Engineer: The target is the uncharacterized protein AF_1218 from Archaeoglobus fulgidus, possibly a single domain of it: MNGEVESRLRKYLERDKNGLRRELLRVLLEGKKFTTSEIHDILSRRGYSISPRGVSAMVGLISARLGILKTELGEKNRYYLKSEYADLVRKIVEEFE

The starting antibody Fv is: VH: QVQLQESGPGLVKPSETLSLTCTVSGFSVSNYALHWVRQAPGKGLEWLGVIYRGGGKEYNTPFTSRLTISVDTSKNQFSLKLSSVTAADTAVYYCARARLSSLLHWGQGTLVTVSS VL: EIVLTQSPDFQSVTPKEKVTITCRASQSLGGQLHWYQQKPDQSPKLLIKHITESVSGIPSRFSGSGSGTDFTLTINSLEAEDAATYYCQQSLGGPATFGQGTKLEIK

Backbone model:
């Protein structure tokens, strides 16, 4: 179970040439709930070049392929890491640093 | 393996610009978020700012008008410039590399004294 | 601005006793709270990351706990070498800030 998520997470980060995927996961590891607009603002302030639609696509991929996100419904949806995967995500991101 | 070392003048005159360099080894400055922290004699730690891997910068609020952090990838260095210094800027200055937002790797620190 | 307030500012302690240091944040930190030890004339040293996570090379007598806005560093059986100043640090979403520090001395 966690082994499959771990393997997919490693593959996801192995392709992270510019550090954008790692930075998105670091933002999610902050333990807050984010709209995609908020994520886009943070990544832009940190100097990463990505469009709002690009952020939405990355969040969607992480949710669908890795299954590590929860969604809080509202006027704008908010995304955050599932608590049971936070330690795994932290471990794996740390290995790629 | 991972090492950071601060360097620069130990004495700076009031109203001038304090300029420090952090030389690193065991990693590339272009791949990590890099921080500056200072500590006035007998006082606590004060975070100054960060430069992110993406090139964006964040500064502690009191320093936004005076502080510049920059990276020189060809020399594997990053630097701090603090303009218009006063005696209140006398401190030990540390560079540090974050690992998942915690500051695991620190330089040894360098004392900068602001005095006439 | 997130303010971290440590308690106490200073504590004189007896070896082998349990010591606790608290850190209170002005807003919830979501796991982004770290503890550092600093001995005189030395760089700070990371003790505990992300509230409770151990750091390689740090003695097991150091542990962290808490959530939300209230956090604690515990030294279960104080040793003489633990005389130092301790800082909490938050890393939530931007500017990192430190608590004002807690100095421990041996009685």
């Amino acid at each position: 179970m966690n082994g499959e998520v771990e393997s997919r997470l490693r593959k996801y980060l192995e392709r992270d040439k510019n550090g954008l995927r790692r930075e998105l996961l670091r933002v999610l590891l902050e333990g807050k709930k984010f709209t995609t607009s908020e994520i886009h603002d943070i990544l832009s302030r940190r100097g990463y070049s990505i469009s709002p639609r690009g952020v939405s696509a990355m969040v969607g991929l992480i949710s669908a392929r890795l299954g590590i996100l929860k969604t809080e419904l509202g006027e704008k949806n908010r995304y955050y890491l599932k608590s049971e995967y936070a330690d795994l995500v932290r471990k794996i991101v740390e290995e790629f640093e | 393996q991972v090492q950071l070392q601060e360097s620069g003048p130990g004495l700076v005159k009031p109203s001038e610009t304090l300029s420090l360099t952090c030389t690193v080894s065991g990693f590339s400055v272009s791949n990590y978020a890099l921080h500056w922290v200072r500590q006035a004699p007998g006082k606590g730690l004060e975070w100054l700012g960060v430069i992110y891997r993406g090139g964006g910068k964040e500064y502690n609020t009191p320093f936004t008008s005076r502080l510049t952090i920059s990276v020189d990838t060809s020399k594997n260095q990053f630097s701090l410039k603090l303009s218009s210094v006063t005696a209140a800027d006398t401190a030990v200055y540390y560079c540090a590399r974050a690992r998942l937002s915690s500051l695991l790797h620190w330089g040894q620190g360098t004392l900068v004294t602001v005095s006439s | 601005e997130i303010v971290l307030t440590q308690s106490p500012d200073f504590q004189s302690v007896t070896p082998k006793e349990k010591v606790t240091i608290t850190c209170r944040a002005s807003q919830s930190l979501g796991g982004q709270l770290h503890w550092y030890q600093q001995k005189p004339d030395q760089s700070p040293k990371l003790l505990i990351k992300h509230i409770t996570e151990s750091v390689s090379g740090i003695p097991s007598r150091f542990s962290g706990s808490g959530s939300g806005t209230d956090f604690t560093l515990t030294i279960n059986s104080l040793e003489a070498e633990d005389a130092a100043t301790y800082y909490c640090q938050q890393s939530l979403g931007g500017p990192a800030t430190f608590g004002q520090g807690t100095k421990l001395e041996i009685k």

Where do they meet?

Analyst: At a largely helical site. VH L100 rests against target R26, R90, V93, E94 and E97. CDR-H2 meets target R45 and R46, CDR-L1 meets L29 and E30, and CDR-L2 faces R90. All structures and binding effects here are computed predictions, with no laboratory measurement behind them. Numbering is sequential along each chain, and residues without a VH or VL label belong to the target.

Engineer: What comes of E to D at VH position 58, with G to Y at VL position 30?

Analyst: Predicted binding is improved, and this mutant becomes the reference, the design that further changes build on. VL G30 only grazes the target, whereas tyrosine lies against G31 and K32, plausibly adding useful contact surface. Either acid at VH 58 forms a salt bridge with R45. This pair alone cannot show which change matters.

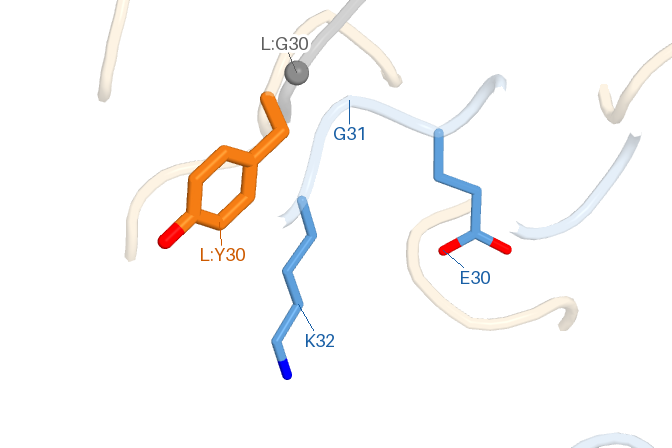
G to Y at VL position 30 near E30, G31 and K32, with the old side chain gray, the new one orange and target residues blue. These views use one predicted model apiece and draw its polar contacts as dashes; a bond that most other predictions lack is treated as absent in the text.

Engineer: And G to S at VL position 31?

Analyst: A predicted gain, carried into the reference. Glycine has no steady contact, while serine hydrogen bonds to the backbone of L29 and E30 and adds a main-chain bond with E30. A small hydroxyl seems well suited to this exposed backbone.

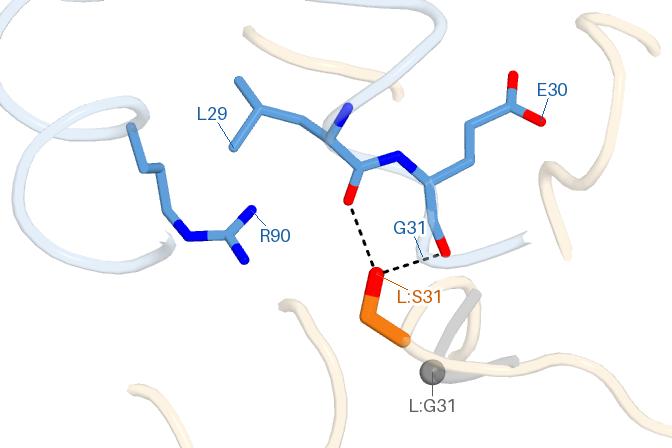
G to S at VL position 31, with target L29, E30, G31 and R90.

Engineer: What about L to K at VH position 100?

Analyst: Predicted binding is sharply reduced. Leucine nestles against R26, R90 and E94, but the lysine mutant cannot be placed reliably. Those charged residues probably offer leucine their hydrocarbon stems, and lysine would bring a positive charge near two arginines.

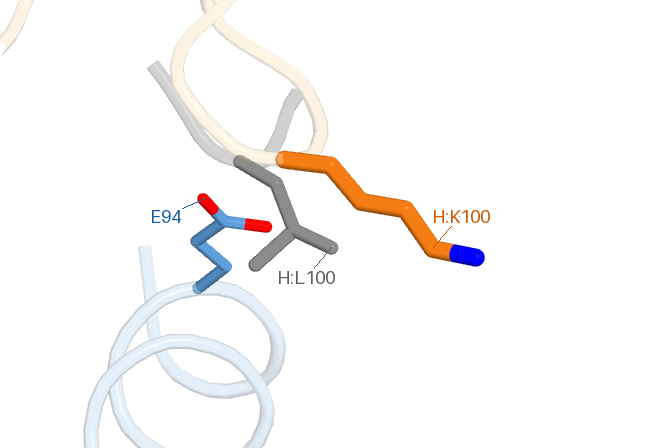
L to K at VH position 100 near target E94, with the old binder overlaid on the new pose.

Engineer: In VH, N to S at position 31 with R to Y at position 99?

Analyst: Predicted binding is unchanged, so the reference stays. Neither residue at VH 31 engages the target steadily. VH R99 bonds to the E94 backbone and pairs with E97, while tyrosine leans on both, apparently an even trade.

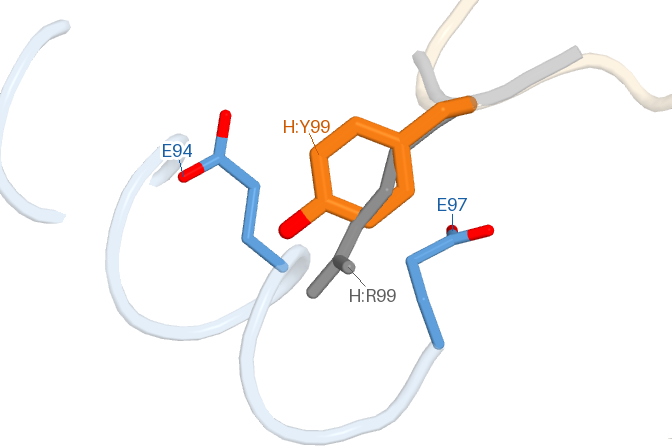
R to Y at VH position 99, with target E94 and E97.

Engineer: How does G to Y at VH position 56 fare?

Analyst: It is a large predicted loss. Glycine makes a main-chain hydrogen bond with R46, and with tyrosine the pose becomes uncertain. Such a close backbone approach may leave no room for a ring.

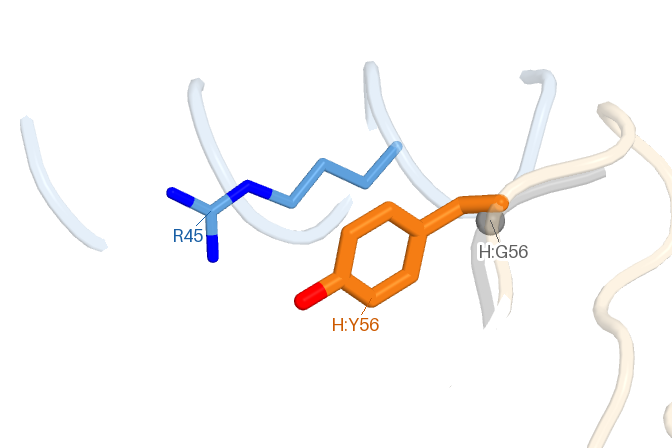
G to Y at VH position 56 near target R45, with the old binder overlaid on the new pose.

Engineer: And R to Y at VH position 53?

Analyst: That is predicted to be harmless, though it is not kept. Arginine forms salt bridges with E23 and E97 but sits near the positive R26. Tyrosine stays against R26 and hydrogen bonds to it and to E97. Those bonds and reduced repulsion may offset the lost bridges.

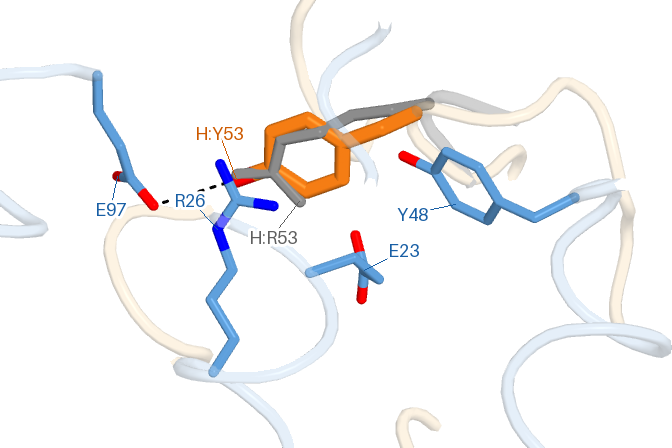
R to Y at VH position 53, with target E23, R26, Y48 and E97.

Engineer: What does the reversal, D to E at VH position 58, do?

Analyst: It leaves predicted binding unchanged, and aspartate stays. Both acids reach R45, so length seems unimportant here. This points to VL Y30 as the source of the earlier paired gain.

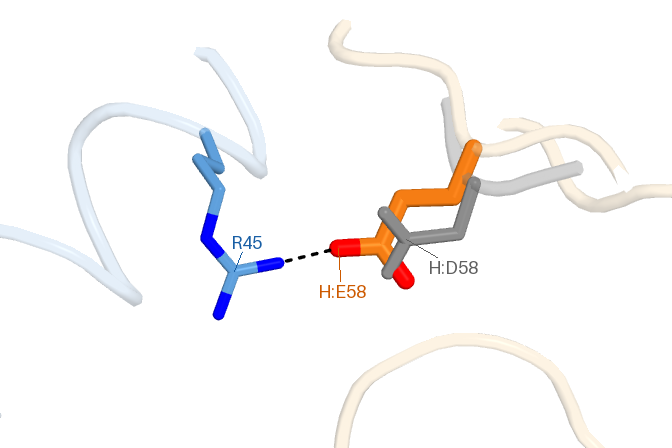
D to E at VH position 58, with target R45.

Engineer: What about K to Y at VL position 49?

Analyst: It is predicted to be very harmful. This framework lysine forms a salt bridge with E94, and the mutant has no dependable pose. Either the missing charge or the added bulk could be responsible.

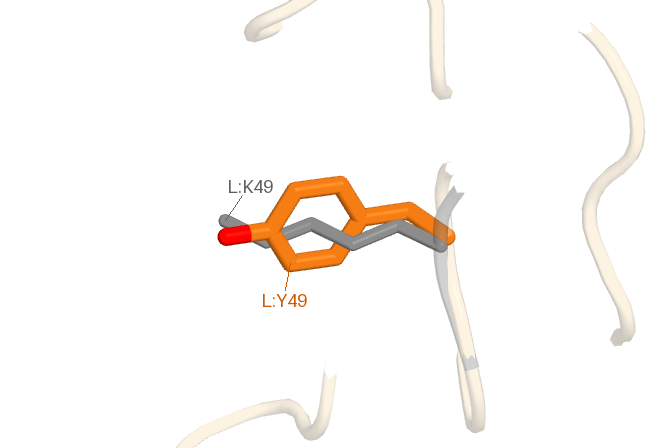
K to Y at VL position 49, with the old binder overlaid on the new pose.

Engineer: And Q to H at VL position 32?

Analyst: Predicted binding is greatly reduced. Yet histidine retains glutamine's contact with E30 and adds a bond to its backbone. Elsewhere, VH R53 loses its bridges to E23 and E97, but the contacts do not clearly explain so large a drop.

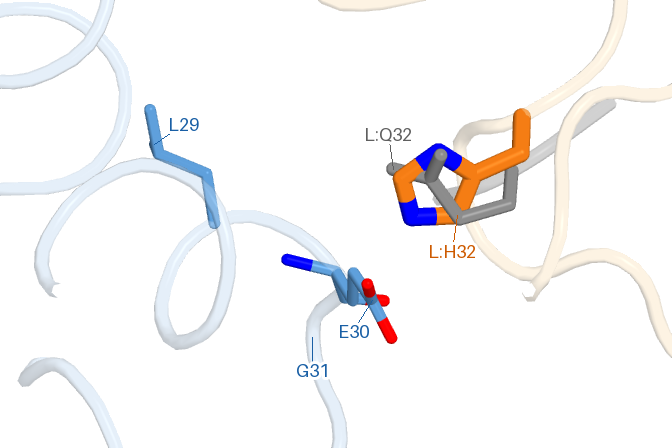
Q to H at VL position 32, with target L29, E30 and G31.

Engineer: How about R to T at VH position 99?

Analyst: No predicted gain or loss. Threonine merely brushes E94 and E97, giving up arginine's hydrogen bond and salt bridge, so this position looks tolerant. The bridge from VL K49 to E94 also disappears, suggesting that tyrosine at VL 49 does more than remove a charge pair.

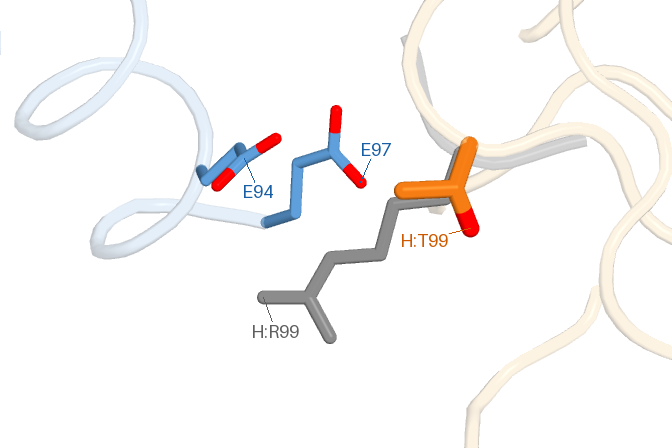
R to T at VH position 99, with target E94 and E97.

Engineer: What follows from S to R at VL position 91?

Analyst: Predicted binding is unchanged. Serine hardly reaches E30, and arginine ends up near the positive R46. It finds no partner, and any repulsion appears tolerable.

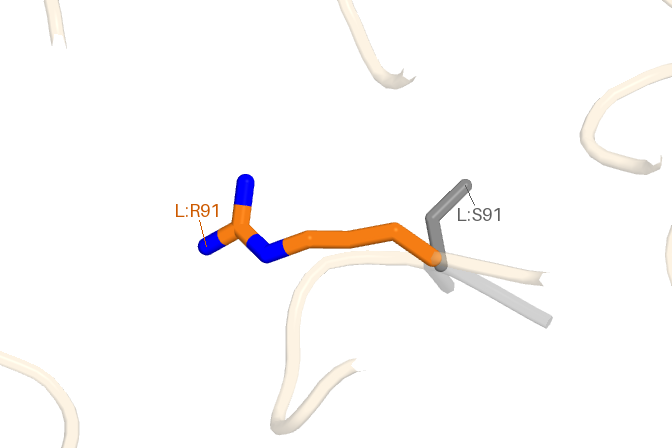
S to R at VL position 91, in close-up.

Engineer: And E to D at VL position 53?

Analyst: It is predicted to be harmless, and the reference stands. Glutamate forms a salt bridge with R90, whereas the shorter aspartate makes no lasting contact. That bridge seems dispensable.

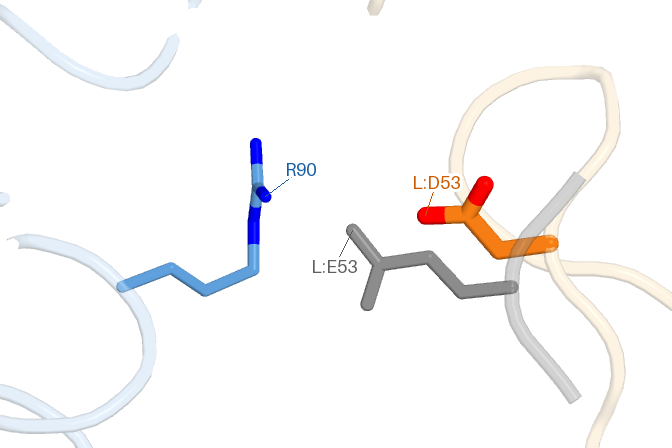
E to D at VL position 53, with target R90.

Engineer: What about L to Y at VH position 100?

Analyst: A large predicted loss. Leucine's fit among R26, R90 and E94 gives way to an uncertain pose. Taken with lysine, this suggests a spot for a nonpolar side chain of moderate size.

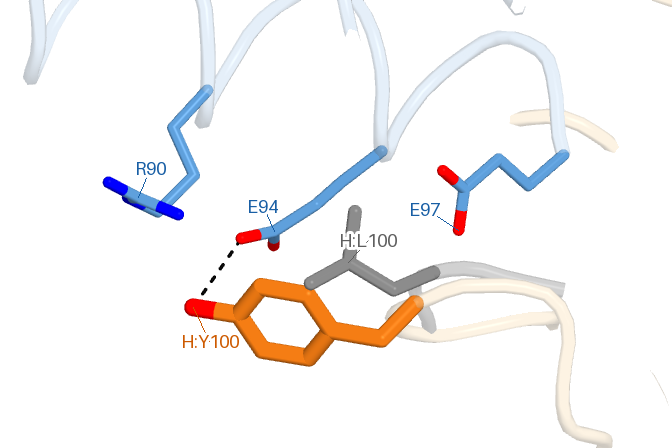
L to Y at VH position 100 near target R90, E94 and E97, with the old binder overlaid on the new pose.

Engineer: How does S to R at VL position 31 compare?

Analyst: Predicted binding is reduced. Arginine keeps the main-chain bond with E30 but loses serine's other bonds to the backbone of L29 and E30. It reaches D87 for a salt bridge while also approaching the positive R90, apparently a poor exchange.

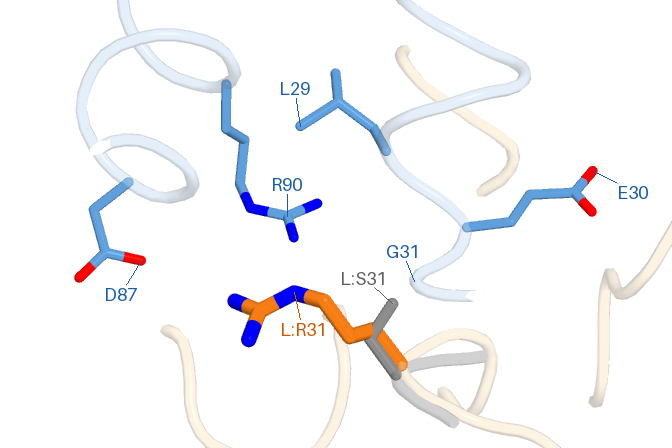
S to R at VL position 31, with target L29, E30, D87 and R90.

Engineer: And G to N at VH position 54, with S to Y at VL position 91?

Analyst: Together they are predicted to be harmful. Where glycine only skims the target, asparagine lies against G47 and Y48 and hydrogen bonds to Y48. VL 91 trades a faint contact with E30 for one with R46. Meanwhile, VH D58 loses its bridge to R45 and VL S31 loses some backbone bonding, which may outweigh the additions. Neither change can be blamed alone.

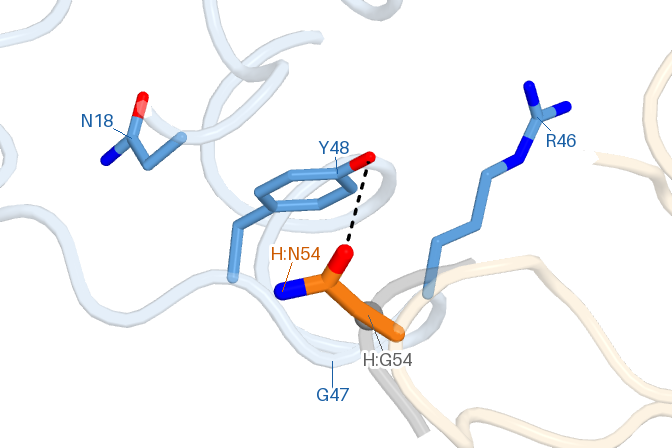
G to N at VH position 54, with target N18, R46, G47 and Y48.

Engineer: What of G to D at VH position 54, with L to K at VL position 92?

Analyst: Predicted binding is severely reduced. In the reference, VH G54 sits lightly beside R46, G47 and Y48, and VL L92 rests on E30. The new charges look complementary to those neighbors, yet no reliable pose emerges, leaving the cause unresolved.

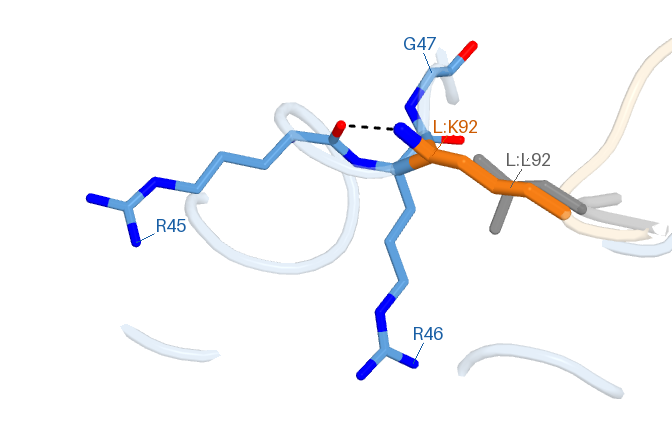
L to K at VL position 92 near target R45, R46 and G47, with the old binder overlaid on the new pose.

Engineer: And H to D at VL position 50?

Analyst: A slight predicted gain, making this mutant the reference. Histidine scarcely meets R90, while aspartate forms a salt bridge with it, the likely benefit. VH R53 also shifts from E23 and E97 toward G19 and R22.

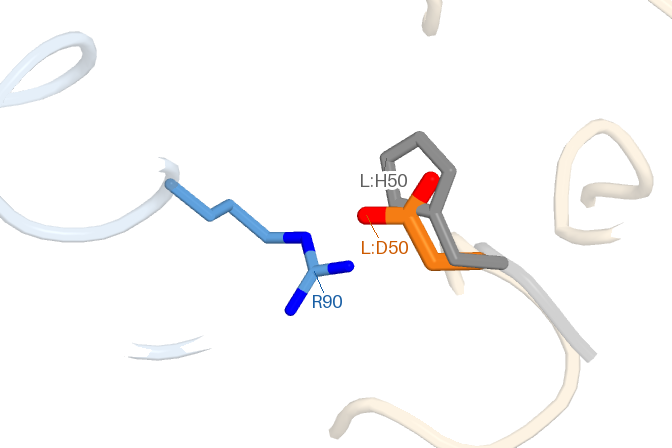
H to D at VL position 50, with target R90.

Engineer: How about R to W at VH position 53?

Analyst: That is predicted to be very harmful. Arginine now bonds to the backbone of K17 and N18 and lies against G19, while the tryptophan mutant has no trustworthy placement. Since tyrosine is tolerated in the earlier reference, the larger ring system is a likelier problem than the lost charge.

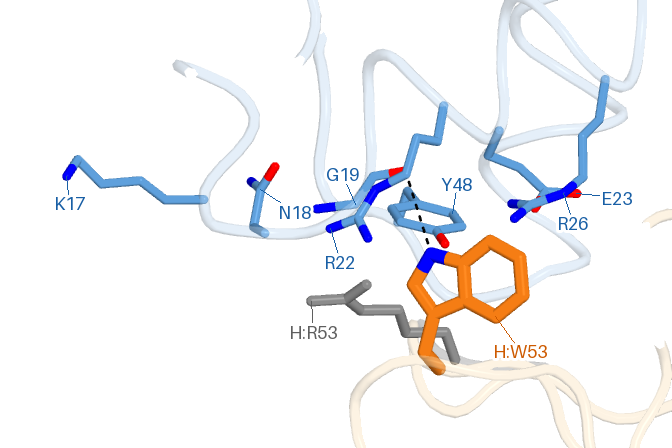
R to W at VH position 53, with target K17, N18, G19, R22 and R26.

Engineer: And R to Y at VH position 53, with Y to S at VL position 30?

Analyst: Predicted binding is greatly reduced. VH Y53 replaces the bonds to K17 and N18 with bonds to R26 and the G19 backbone. VL S30 bonds to the E30 backbone but gives up tyrosine's contact with G31 and K32, and neighboring VL S31 and VL Q32 lose contacts too. The VL change is the likelier cause, although VH Y53 appears alone only in a different reference.

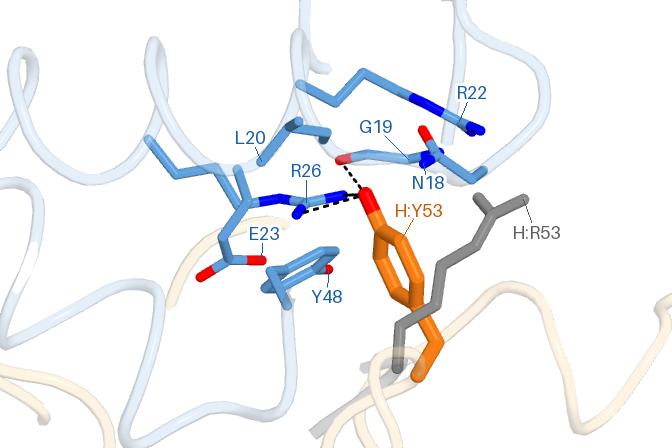
R to Y at VH position 53, with target N18, G19, R26 and Y48.

Engineer: Which design comes out best overall?

Analyst: The one combining E to D at VH position 58 with, in VL, G to Y at position 30, G to S at position 31 and H to D at position 50. Its predicted binding is greatly improved over the start, and its interface is modelled with confidence. Its sequence is: VH: QVQLQESGPGLVKPSETLSLTCTVSGFSVSNYALHWVRQAPGKGLEWLGVIYRGGGKDYNTPFTSRLTISVDTSKNQFSLKLSSVTAADTAVYYCARARLSSLLHWGQGTLVTVSS VL: EIVLTQSPDFQSVTPKEKVTITCRASQSLYSQLHWYQQKPDQSPKLLIKDITESVSGIPSRFSGSGSGTDFTLTINSLEAEDAATYYCQQSLGGPATFGQGTKLEIK

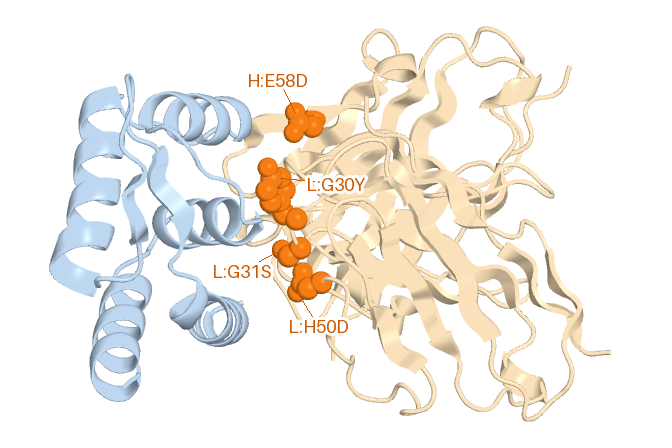
The whole final complex, with the target pale blue, the binder pale orange and side chains that differ from the start as orange spheres.

Engineer: So what does this target want from a binder?

Analyst: The predictions favor leucine at VH 100 against the helices, and glycine at VH 56 beside the R46 backbone. Along target L29 to K32, they favor tyrosine at VL 30 for surface contact, a small hydrogen-bonding serine at VL 31 and glutamine at VL 32. Lysine is preferred at VL 49 near E94, and an acid at VL 50 facing R90 adds a little. There is more freedom at VH 58, VH 99 and VL 53, and VH 53 accepts arginine or, in one setting, tyrosine.

They argue against lysine or tyrosine at VH 100, tyrosine at VH 56 or VL 49, tryptophan at VH 53, arginine at VL 31 and histidine at VL 32. VH G54 and VL L92 are safest kept, though that evidence comes only from paired changes. Even on this highly charged surface, predicted binding seems to depend more on close fit and backbone hydrogen bonds than on any one salt bridge.